Interviewer: The target is a MucR family transcriptional regulator from Desulfovibrio, possibly a single domain of it: MDDYLKEALEIARAQAGVRVMTEDQIATFIQKLAQSIRSVAEGEVSFDGDSAELVEEARKSIKEKSVTCLECGKTFKILTKRHLAGHGLDMASYKEKWGLKKDVPLVCKSLQRERRRKMKDMRLWEKRRKAK

The starting design is a 92-residue minibinder: SVEELTKLLISVLREMERIAERKARELPPDSELAQMWRKLARAFREIREKLQREAERGSPEDNLELIQRALRRARYALLAFKRDLRRYLRRQ

The predicted pose of the binder on its target:
Amino acid sequence: MDDYLKEALEIARAQAGVRVMTEDQIATFIQKLAQSIRSVAEGEVSFDGDSAELVEEARKSIKEKSVTCLECGKTFKILTKRHLAGHGLDMASYKEKWGLKKDVPLVCKSLQRERRRKMKDMRLWEKRRKAK
Amino acid sequence: SVEELTKLLISVLREMERIAERKARELPPDSELAQMWRKLARAFREIREKLQREAERGSPEDNLELIQRALRRARYALLAFKRDLRRYLRRQ
């Protein structure tokens, strides 16, 4: 019983680690960060992938059920004007700073789909009403 | 442990801050590039100080989230600096 429960807990921790960084993964990431600034300071900087990497990381901040503010790291379902104003930014300047296109909504993907579905339903409903 | 990771990240953020400050001092004080390095140094300092304050008050589970948040902010600040550095160098 005790060994069975221990094994089940190890499996659960491994699965949680896939969704959340483990301590070892965090330590590795911290080391990579330190190396990145040392390389930049020494003038050994590759730029070809970095602009694409920044844009890709900014796109990753908009997830299925959350949007991560790149200024503070907090998560929301909707990244509001009010929150961004606390950083001295508006929607446009935030998107420009982080390389997001102007038309990208700062809203989690599930809510984006819900809004698009609502808009399609509204258009179909209005089309039917007008045809009468 | 989470406490050890917190101390490691604070130490790394302090190193990154010091590197950026050194780079700024090597340049004319009013230069655009010196200002960019100082902005980066301020970002690392703010992340480090916020992490230090929050970690003193947090539980181990909360502190793991604080570490990940600080790490994301630091990574984003460095990537943004590298983009700005590329743009600066292309204008020279």

How does it sit?

Designer: Its first helix lies along the target's Ile26, Ile30 and Ile37. Its third runs from that nonpolar surface past the target's Glu53 and Glu57 to Phe47, also touching Leu70 and Trp98. All structures and affinity effects here are computed, so they are plausible estimates rather than measurements.

Interviewer: Each trial mutates the binder, starting from the best design so far. What about Trp37 to Leu with Leu79 to Tyr?

Designer: The pair is expected to reduce affinity. Trp37 rests on the target's Val40 and Ala41, and Leu79 on its Glu53 and Leu54. The mutant cannot be placed reliably, so its contacts are unknown.

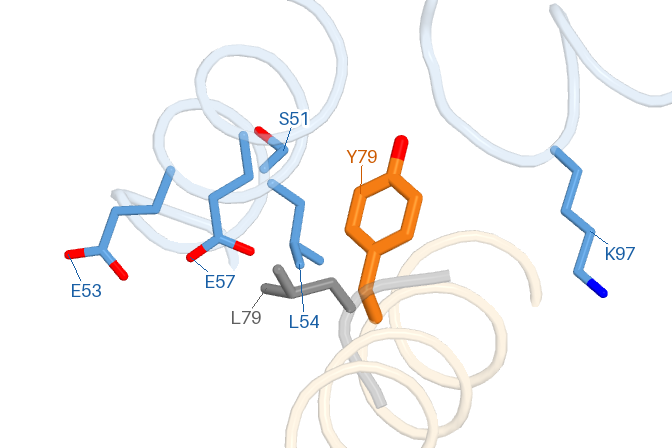
Leu79 to Tyr near target Glu53, Leu54 and Glu57, with the old side chain gray, the new one orange and target residues blue. Dashes in these pictures mark polar contacts in a single prediction; some don't hold up in repeat predictions, and the text doesn't count them.

Interviewer: And Lys82 to Pro with Leu89 to Phe?

Designer: Affinity is expected to fall. Lys82 touches the target's Val40 and forms a salt bridge with its Asp50, while Leu89 meets its Phe47. Proline lacks the charge and may disrupt the helix, though the binding geometry is too uncertain to tell.

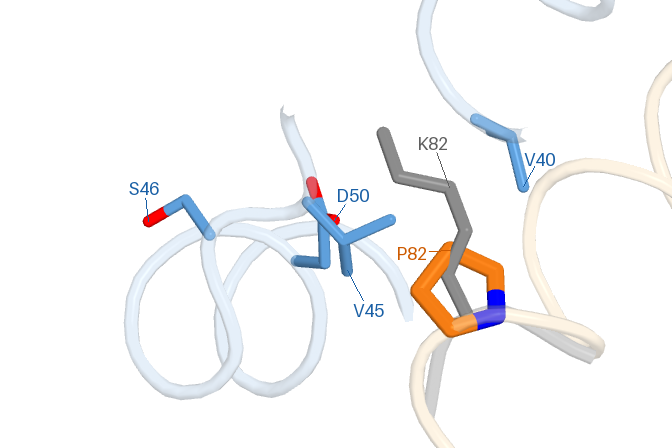
Lys82 to Pro near target Val40 and Asp50.

Interviewer: Arg75 to Lys with Ala77 to Ile?

Designer: I expect little change in affinity. Lysine keeps arginine's salt bridges to the target's Glu53 and Glu57 and also reaches its Phe29. Ala77 only grazes the target's Trp98, and isoleucine finds no lasting partner.

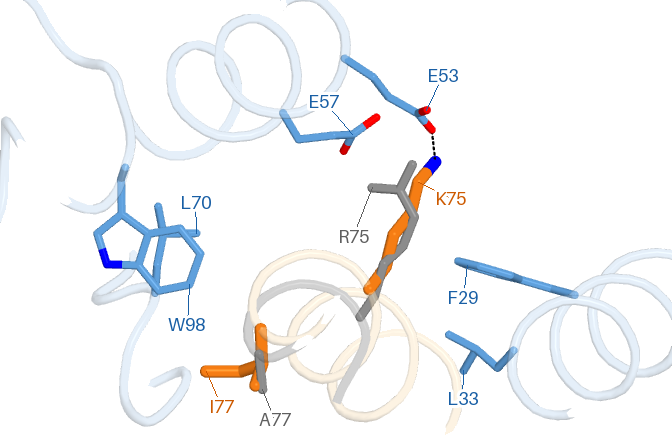
Arg75 to Lys and Ala77 to Ile near target Phe29, Glu53, Glu57 and Trp98.

Interviewer: What does Tyr76 to His with Lys82 to Thr do?

Designer: It is expected to reduce affinity, and no dependable pose emerges. Histidine offers less surface than tyrosine to the target's Leu70 and Trp98, and threonine cannot form the salt bridge to its Asp50. Either could matter.

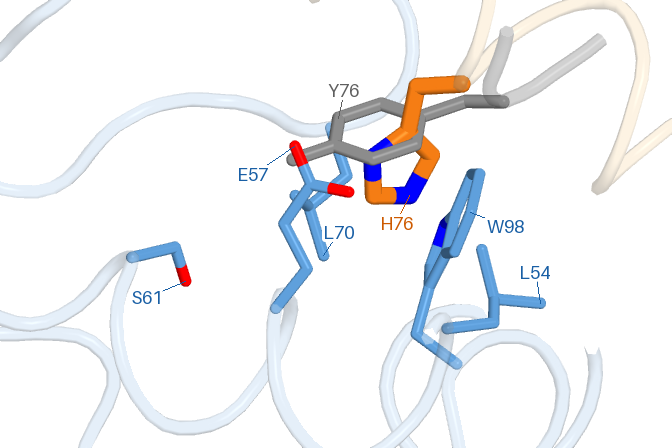
Tyr76 to His near target Leu70 and Trp98.

Interviewer: Lys23 to His with Arg73 to Ser?

Designer: Lower affinity is expected, with the binder's position unresolved. Lys23 and Arg73 hydrogen bond to the target's backbone at Ala41 and Glu71 respectively, and shorter side chains may not reach.

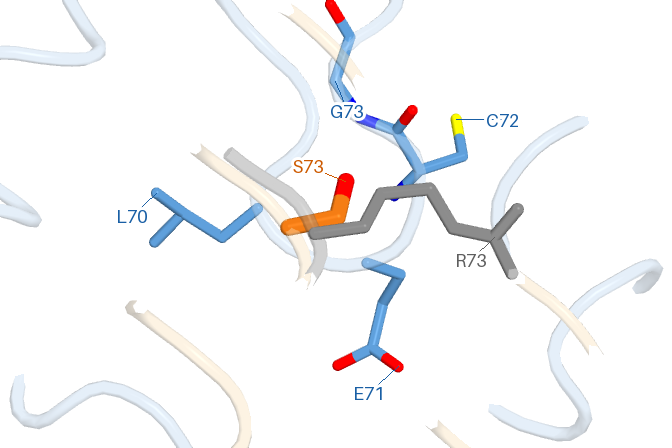
Arg73 to Ser near target Glu71 and Cys72.

Interviewer: Suppose Lys82 goes to Leu and Leu85 to Phe.

Designer: That is expected to reduce affinity. Leucine has no charge for the target's Asp50, and phenylalanine adds bulk where Leu85 meets the target's Phe47. Without a trustworthy pose, I cannot separate the effects.

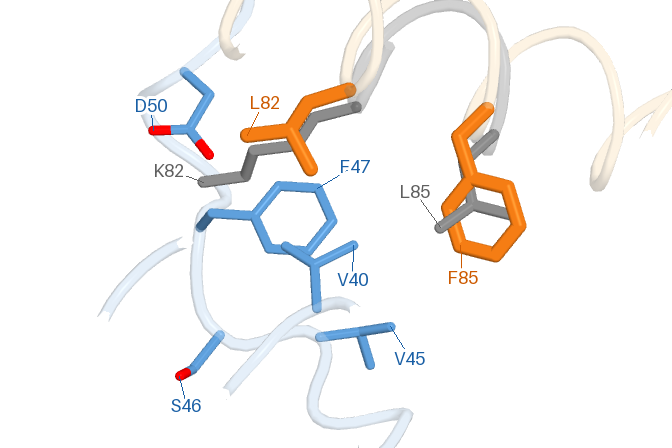
Lys82 to Leu and Leu85 to Phe near target Phe47 and Asp50.

Interviewer: Tyr76 to Ser with Lys82 to Arg?

Designer: Expected affinity drops, and the placement is uncertain. Serine removes the ring that lies against the target's Leu70 and Trp98. Arginine preserves the charge near its Asp50, which is not enough for this pair.

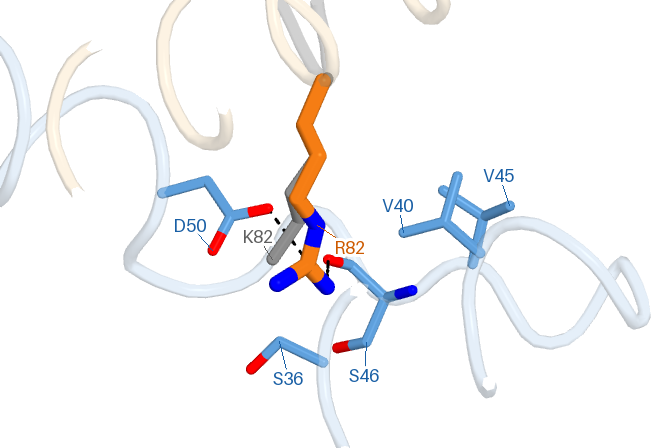
Lys82 to Arg near target Val40 and Asp50.

Interviewer: How about Arg75 to Lys with Phe81 to Tyr?

Designer: Affinity is expected to hold steady. Lysine touches the target's Phe29 and pairs with its Glu53, though no longer with Glu57. Tyrosine covers the target's Val40 as phenylalanine does.

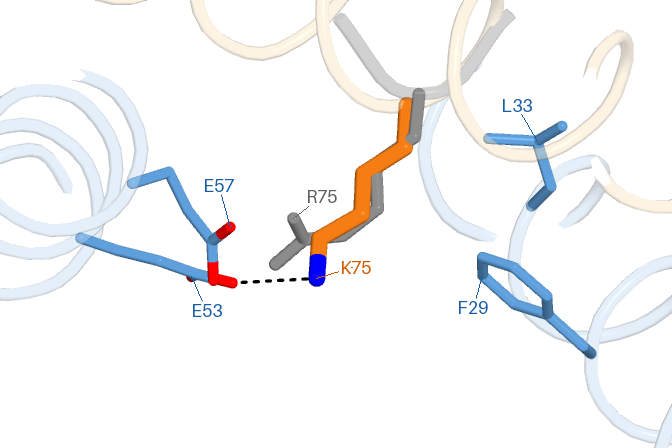
Arg75 to Lys near target Phe29, Glu53 and Glu57.

Interviewer: Ile19 to Met with Lys82 to Ala?

Designer: Together they are expected to reduce affinity, leaving no clear binding mode. Methionine replaces a branched side chain against the target's Ile37, and alanine gives up the salt bridge to its Asp50. Every Lys82 replacement so far has fared worse, but always alongside another mutation.

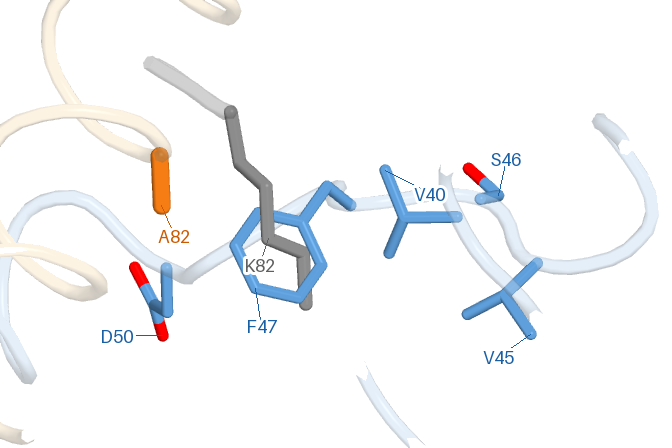
Lys82 to Ala near target Val40 and Asp50.

Interviewer: And Lys23 to Gln with Tyr76 to Gln?

Designer: I expect weaker binding, and the pose is again unreliable. Glutamine may not match lysine's reach to the target's Ala41, or tyrosine's flat surface against its Leu70 and Trp98. The starting design remains the best design so far.

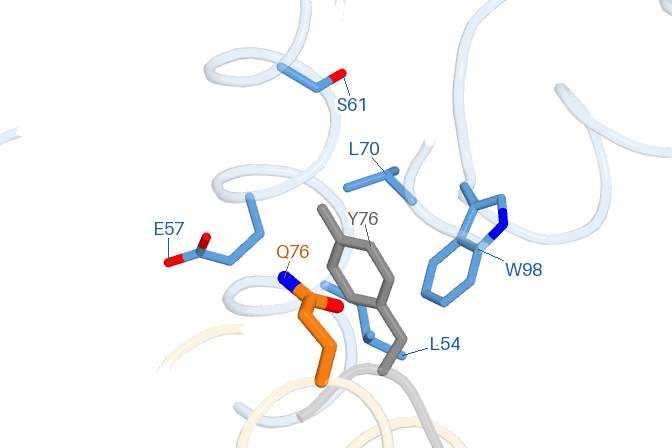
Tyr76 to Gln near target Leu70 and Trp98.

Interviewer: What happens with Arg75 to Leu and Arg83 to Leu?

Designer: This trial is expected to enhance affinity greatly, and it becomes the best design so far. Position 75 trades its salt bridges to the target's Glu53 and Glu57 for a nonpolar cluster: the target's Ala8, Leu9, Phe29 and Leu33. Leu83 loses arginine's hydrogen bond to the backbone of the target's Lys97, but still touches that residue and Leu54, and adds Trp98.

Elsewhere, the binder's Leu79 gains the target's Leu5 and Trp98, while Lys82 loses its salt bridge to the target's Asp50. I infer that burying nonpolar surface outweighs the lost charge pairs, though neither leucine can take the credit alone.

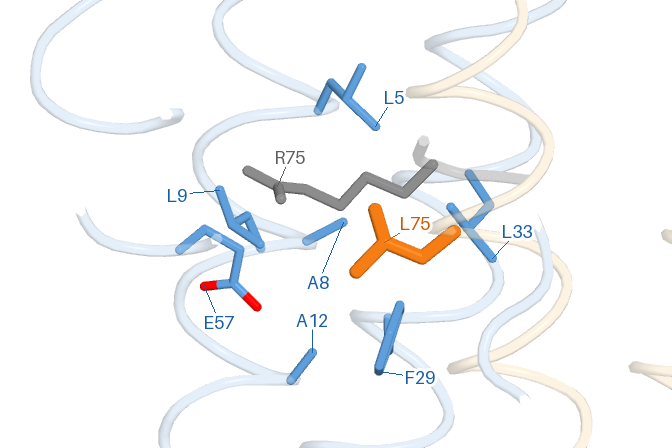
Arg75 to Leu near target Ala8, Leu9, Phe29 and Leu33.

Interviewer: On that design, what about Arg22 to Lys with Arg73 to Trp?

Designer: No real change in affinity is expected, so neither is kept. Position 22 has no stable partner either way. Arg73 by now only touches the target's Gly73, and tryptophan simply moves that contact to its Cys72.

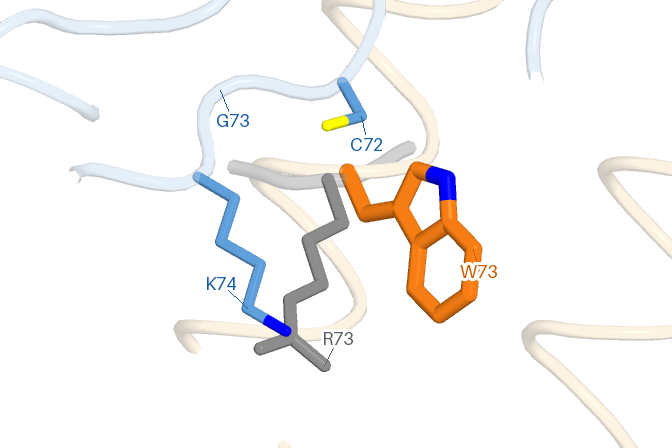
Arg73 to Trp near target Cys72 and Gly73.

Interviewer: Glu15 to Ile with Ile19 to Val?

Designer: Expected affinity is about the same. Valine still meets the target's Ile37, while isoleucine forfeits the salt bridge to its Arg38, suggesting that this bridge contributes little.

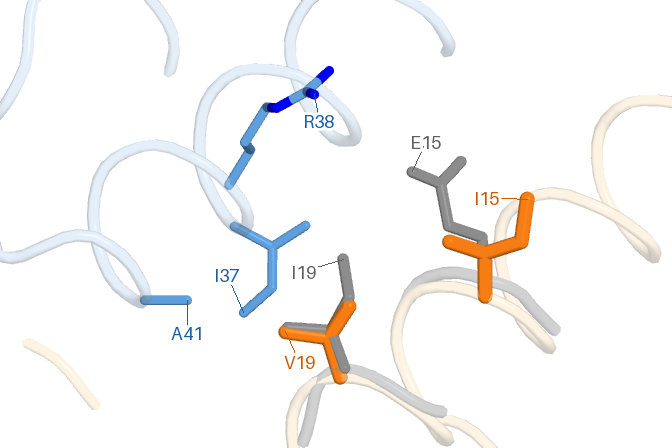
Glu15 to Ile and Ile19 to Val near target Ile37 and Arg38.

Interviewer: Leu71 to Ala with Arg73 to Gln?

Designer: These are expected to enhance affinity, and both join the leucines in the best design so far. Alanine keeps contact with the target's Phe29 but lets go of Ile30. Glutamine touches the target's Cys72 as well as Gly73. The binder's Lys82 regains the target's Asp50, and Leu85 returns to its Phe47, although Leu79 leaves its Trp98. A smaller residue at 71 might let the helix settle differently, but the mutations are not tested separately.

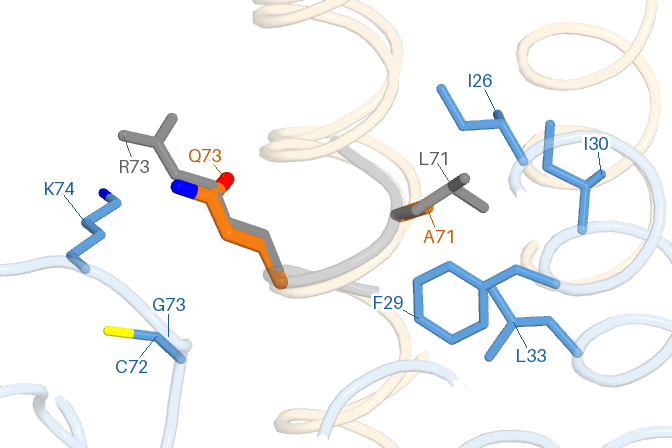
Leu71 to Ala and Arg73 to Gln near target Phe29, Ile30, Cys72 and Gly73.

Interviewer: Then Leu8 to Met with Leu79 to Arg?

Designer: Affinity is expected to stay level, and neither is carried forward. Methionine keeps the target's Ile30 and adds Gln31. Arginine exchanges contact with the target's Leu5 and Leu54 for a salt bridge to Glu57, possibly an even trade.

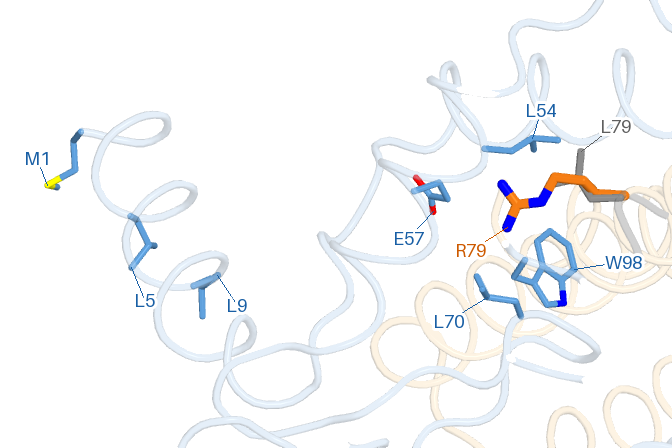
Leu79 to Arg near target Leu5, Leu54 and Glu57.

Interviewer: Leu78 to Arg with Phe81 to Asn?

Designer: That is expected to reduce affinity sharply, with no credible pose. Leu78 nestles against the target's Leu5, Ser36 and Ile37, and Phe81 covers its Val40. Putting charged and polar groups on this largely nonpolar patch probably makes it costly to bury.

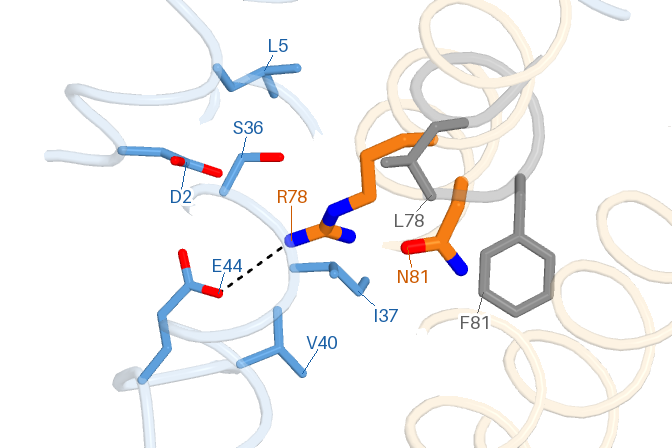
Leu78 to Arg and Phe81 to Asn near target Leu5, Ser36, Ile37 and Val40.

Interviewer: What of Leu64 to Tyr with Arg86 to His?

Designer: A loss of affinity is expected. Tyrosine keeps the target's Val20 and Ile26 and hydrogen bonds to the backbone of Met21, but leaves Glu23. Histidine stays on the target's Phe47 without arginine's hydrogen bond to Ser51. The binder's Lys82 also loses the target's Ser46 and Asp50, so a loosened polar network may be responsible.

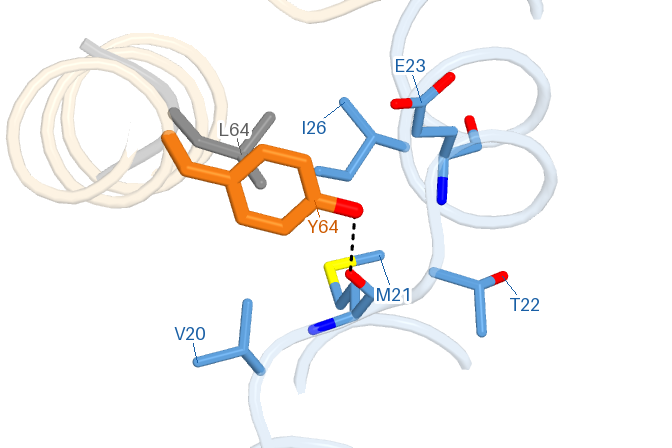
Leu64 to Tyr near target Val20, Met21, Glu23 and Ile26.

Interviewer: And Lys39 to His with Ala43 to Val?

Designer: They are expected to leave affinity essentially unchanged, and are not kept. Both are in the second helix. Lysine hydrogen bonds to the backbone of the target's His87, and histidine also bonds to that residue. Alanine has no steady contact, and valine only brushes the target's Cys72 and His87.

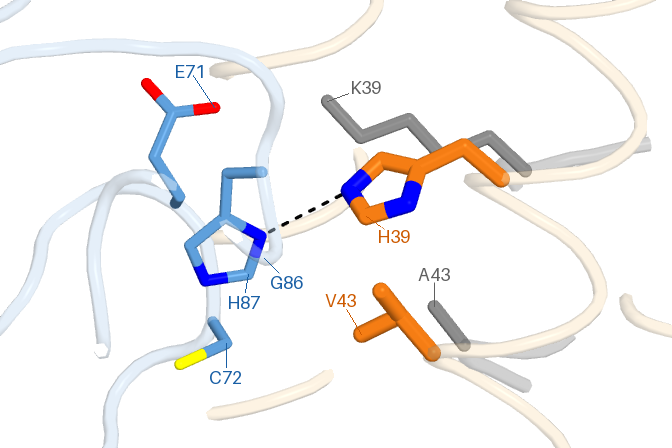
Lys39 to His and Ala43 to Val near target Cys72 and His87.

Interviewer: Which design is best overall?

Designer: The one carrying Leu71 to Ala, Arg73 to Gln, Arg75 to Leu and Arg83 to Leu. It has a confidently modelled interface and is expected to bind far more strongly than the start.

Its sequence is: SVEELTKLLISVLREMERIAERKARELPPDSELAQMWRKLARAFREIREKLQREAERGSPEDNLELIQRAARQALYALLAFKLDLRRYLRRQ

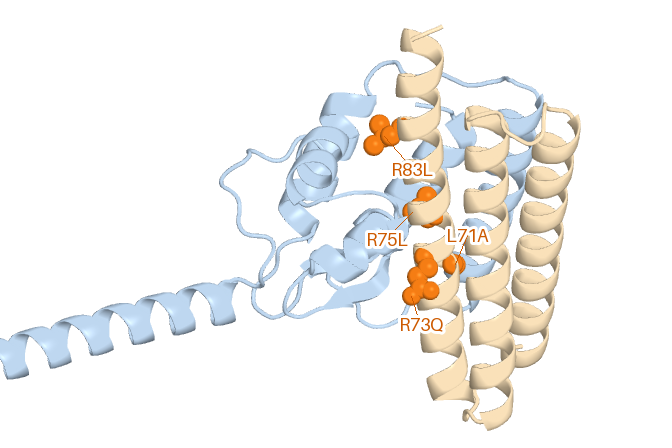
The whole final complex, with the target pale blue, the binder pale orange and side chains that differ from the start as orange spheres.

Interviewer: So what does this target want from a binder?

Designer: The predictions favor a nonpolar face on the third helix: Leu75 against the target's Ala8, Leu9, Phe29 and Leu33, Leu78 against its Leu5 and Ile37, an aromatic ring at 81 over its Val40, and Leu83 against its Leu54 and Trp98. The first helix adds nonpolar cover for the target's Ile30 and Ile37. A small residue at 71 is favored together with glutamine at 73.

They also favor keeping Tyr76 by the target's Leu70, and long, positively charged side chains at 23, 82 and 86 for its Ala41 backbone, Asp50 and Ser51. All of this evidence comes from paired mutations, so individual roles are inferred. Above all, avoid making 78 and 81 polar together, and do not preserve a salt bridge at 75 at the expense of nearby nonpolar packing.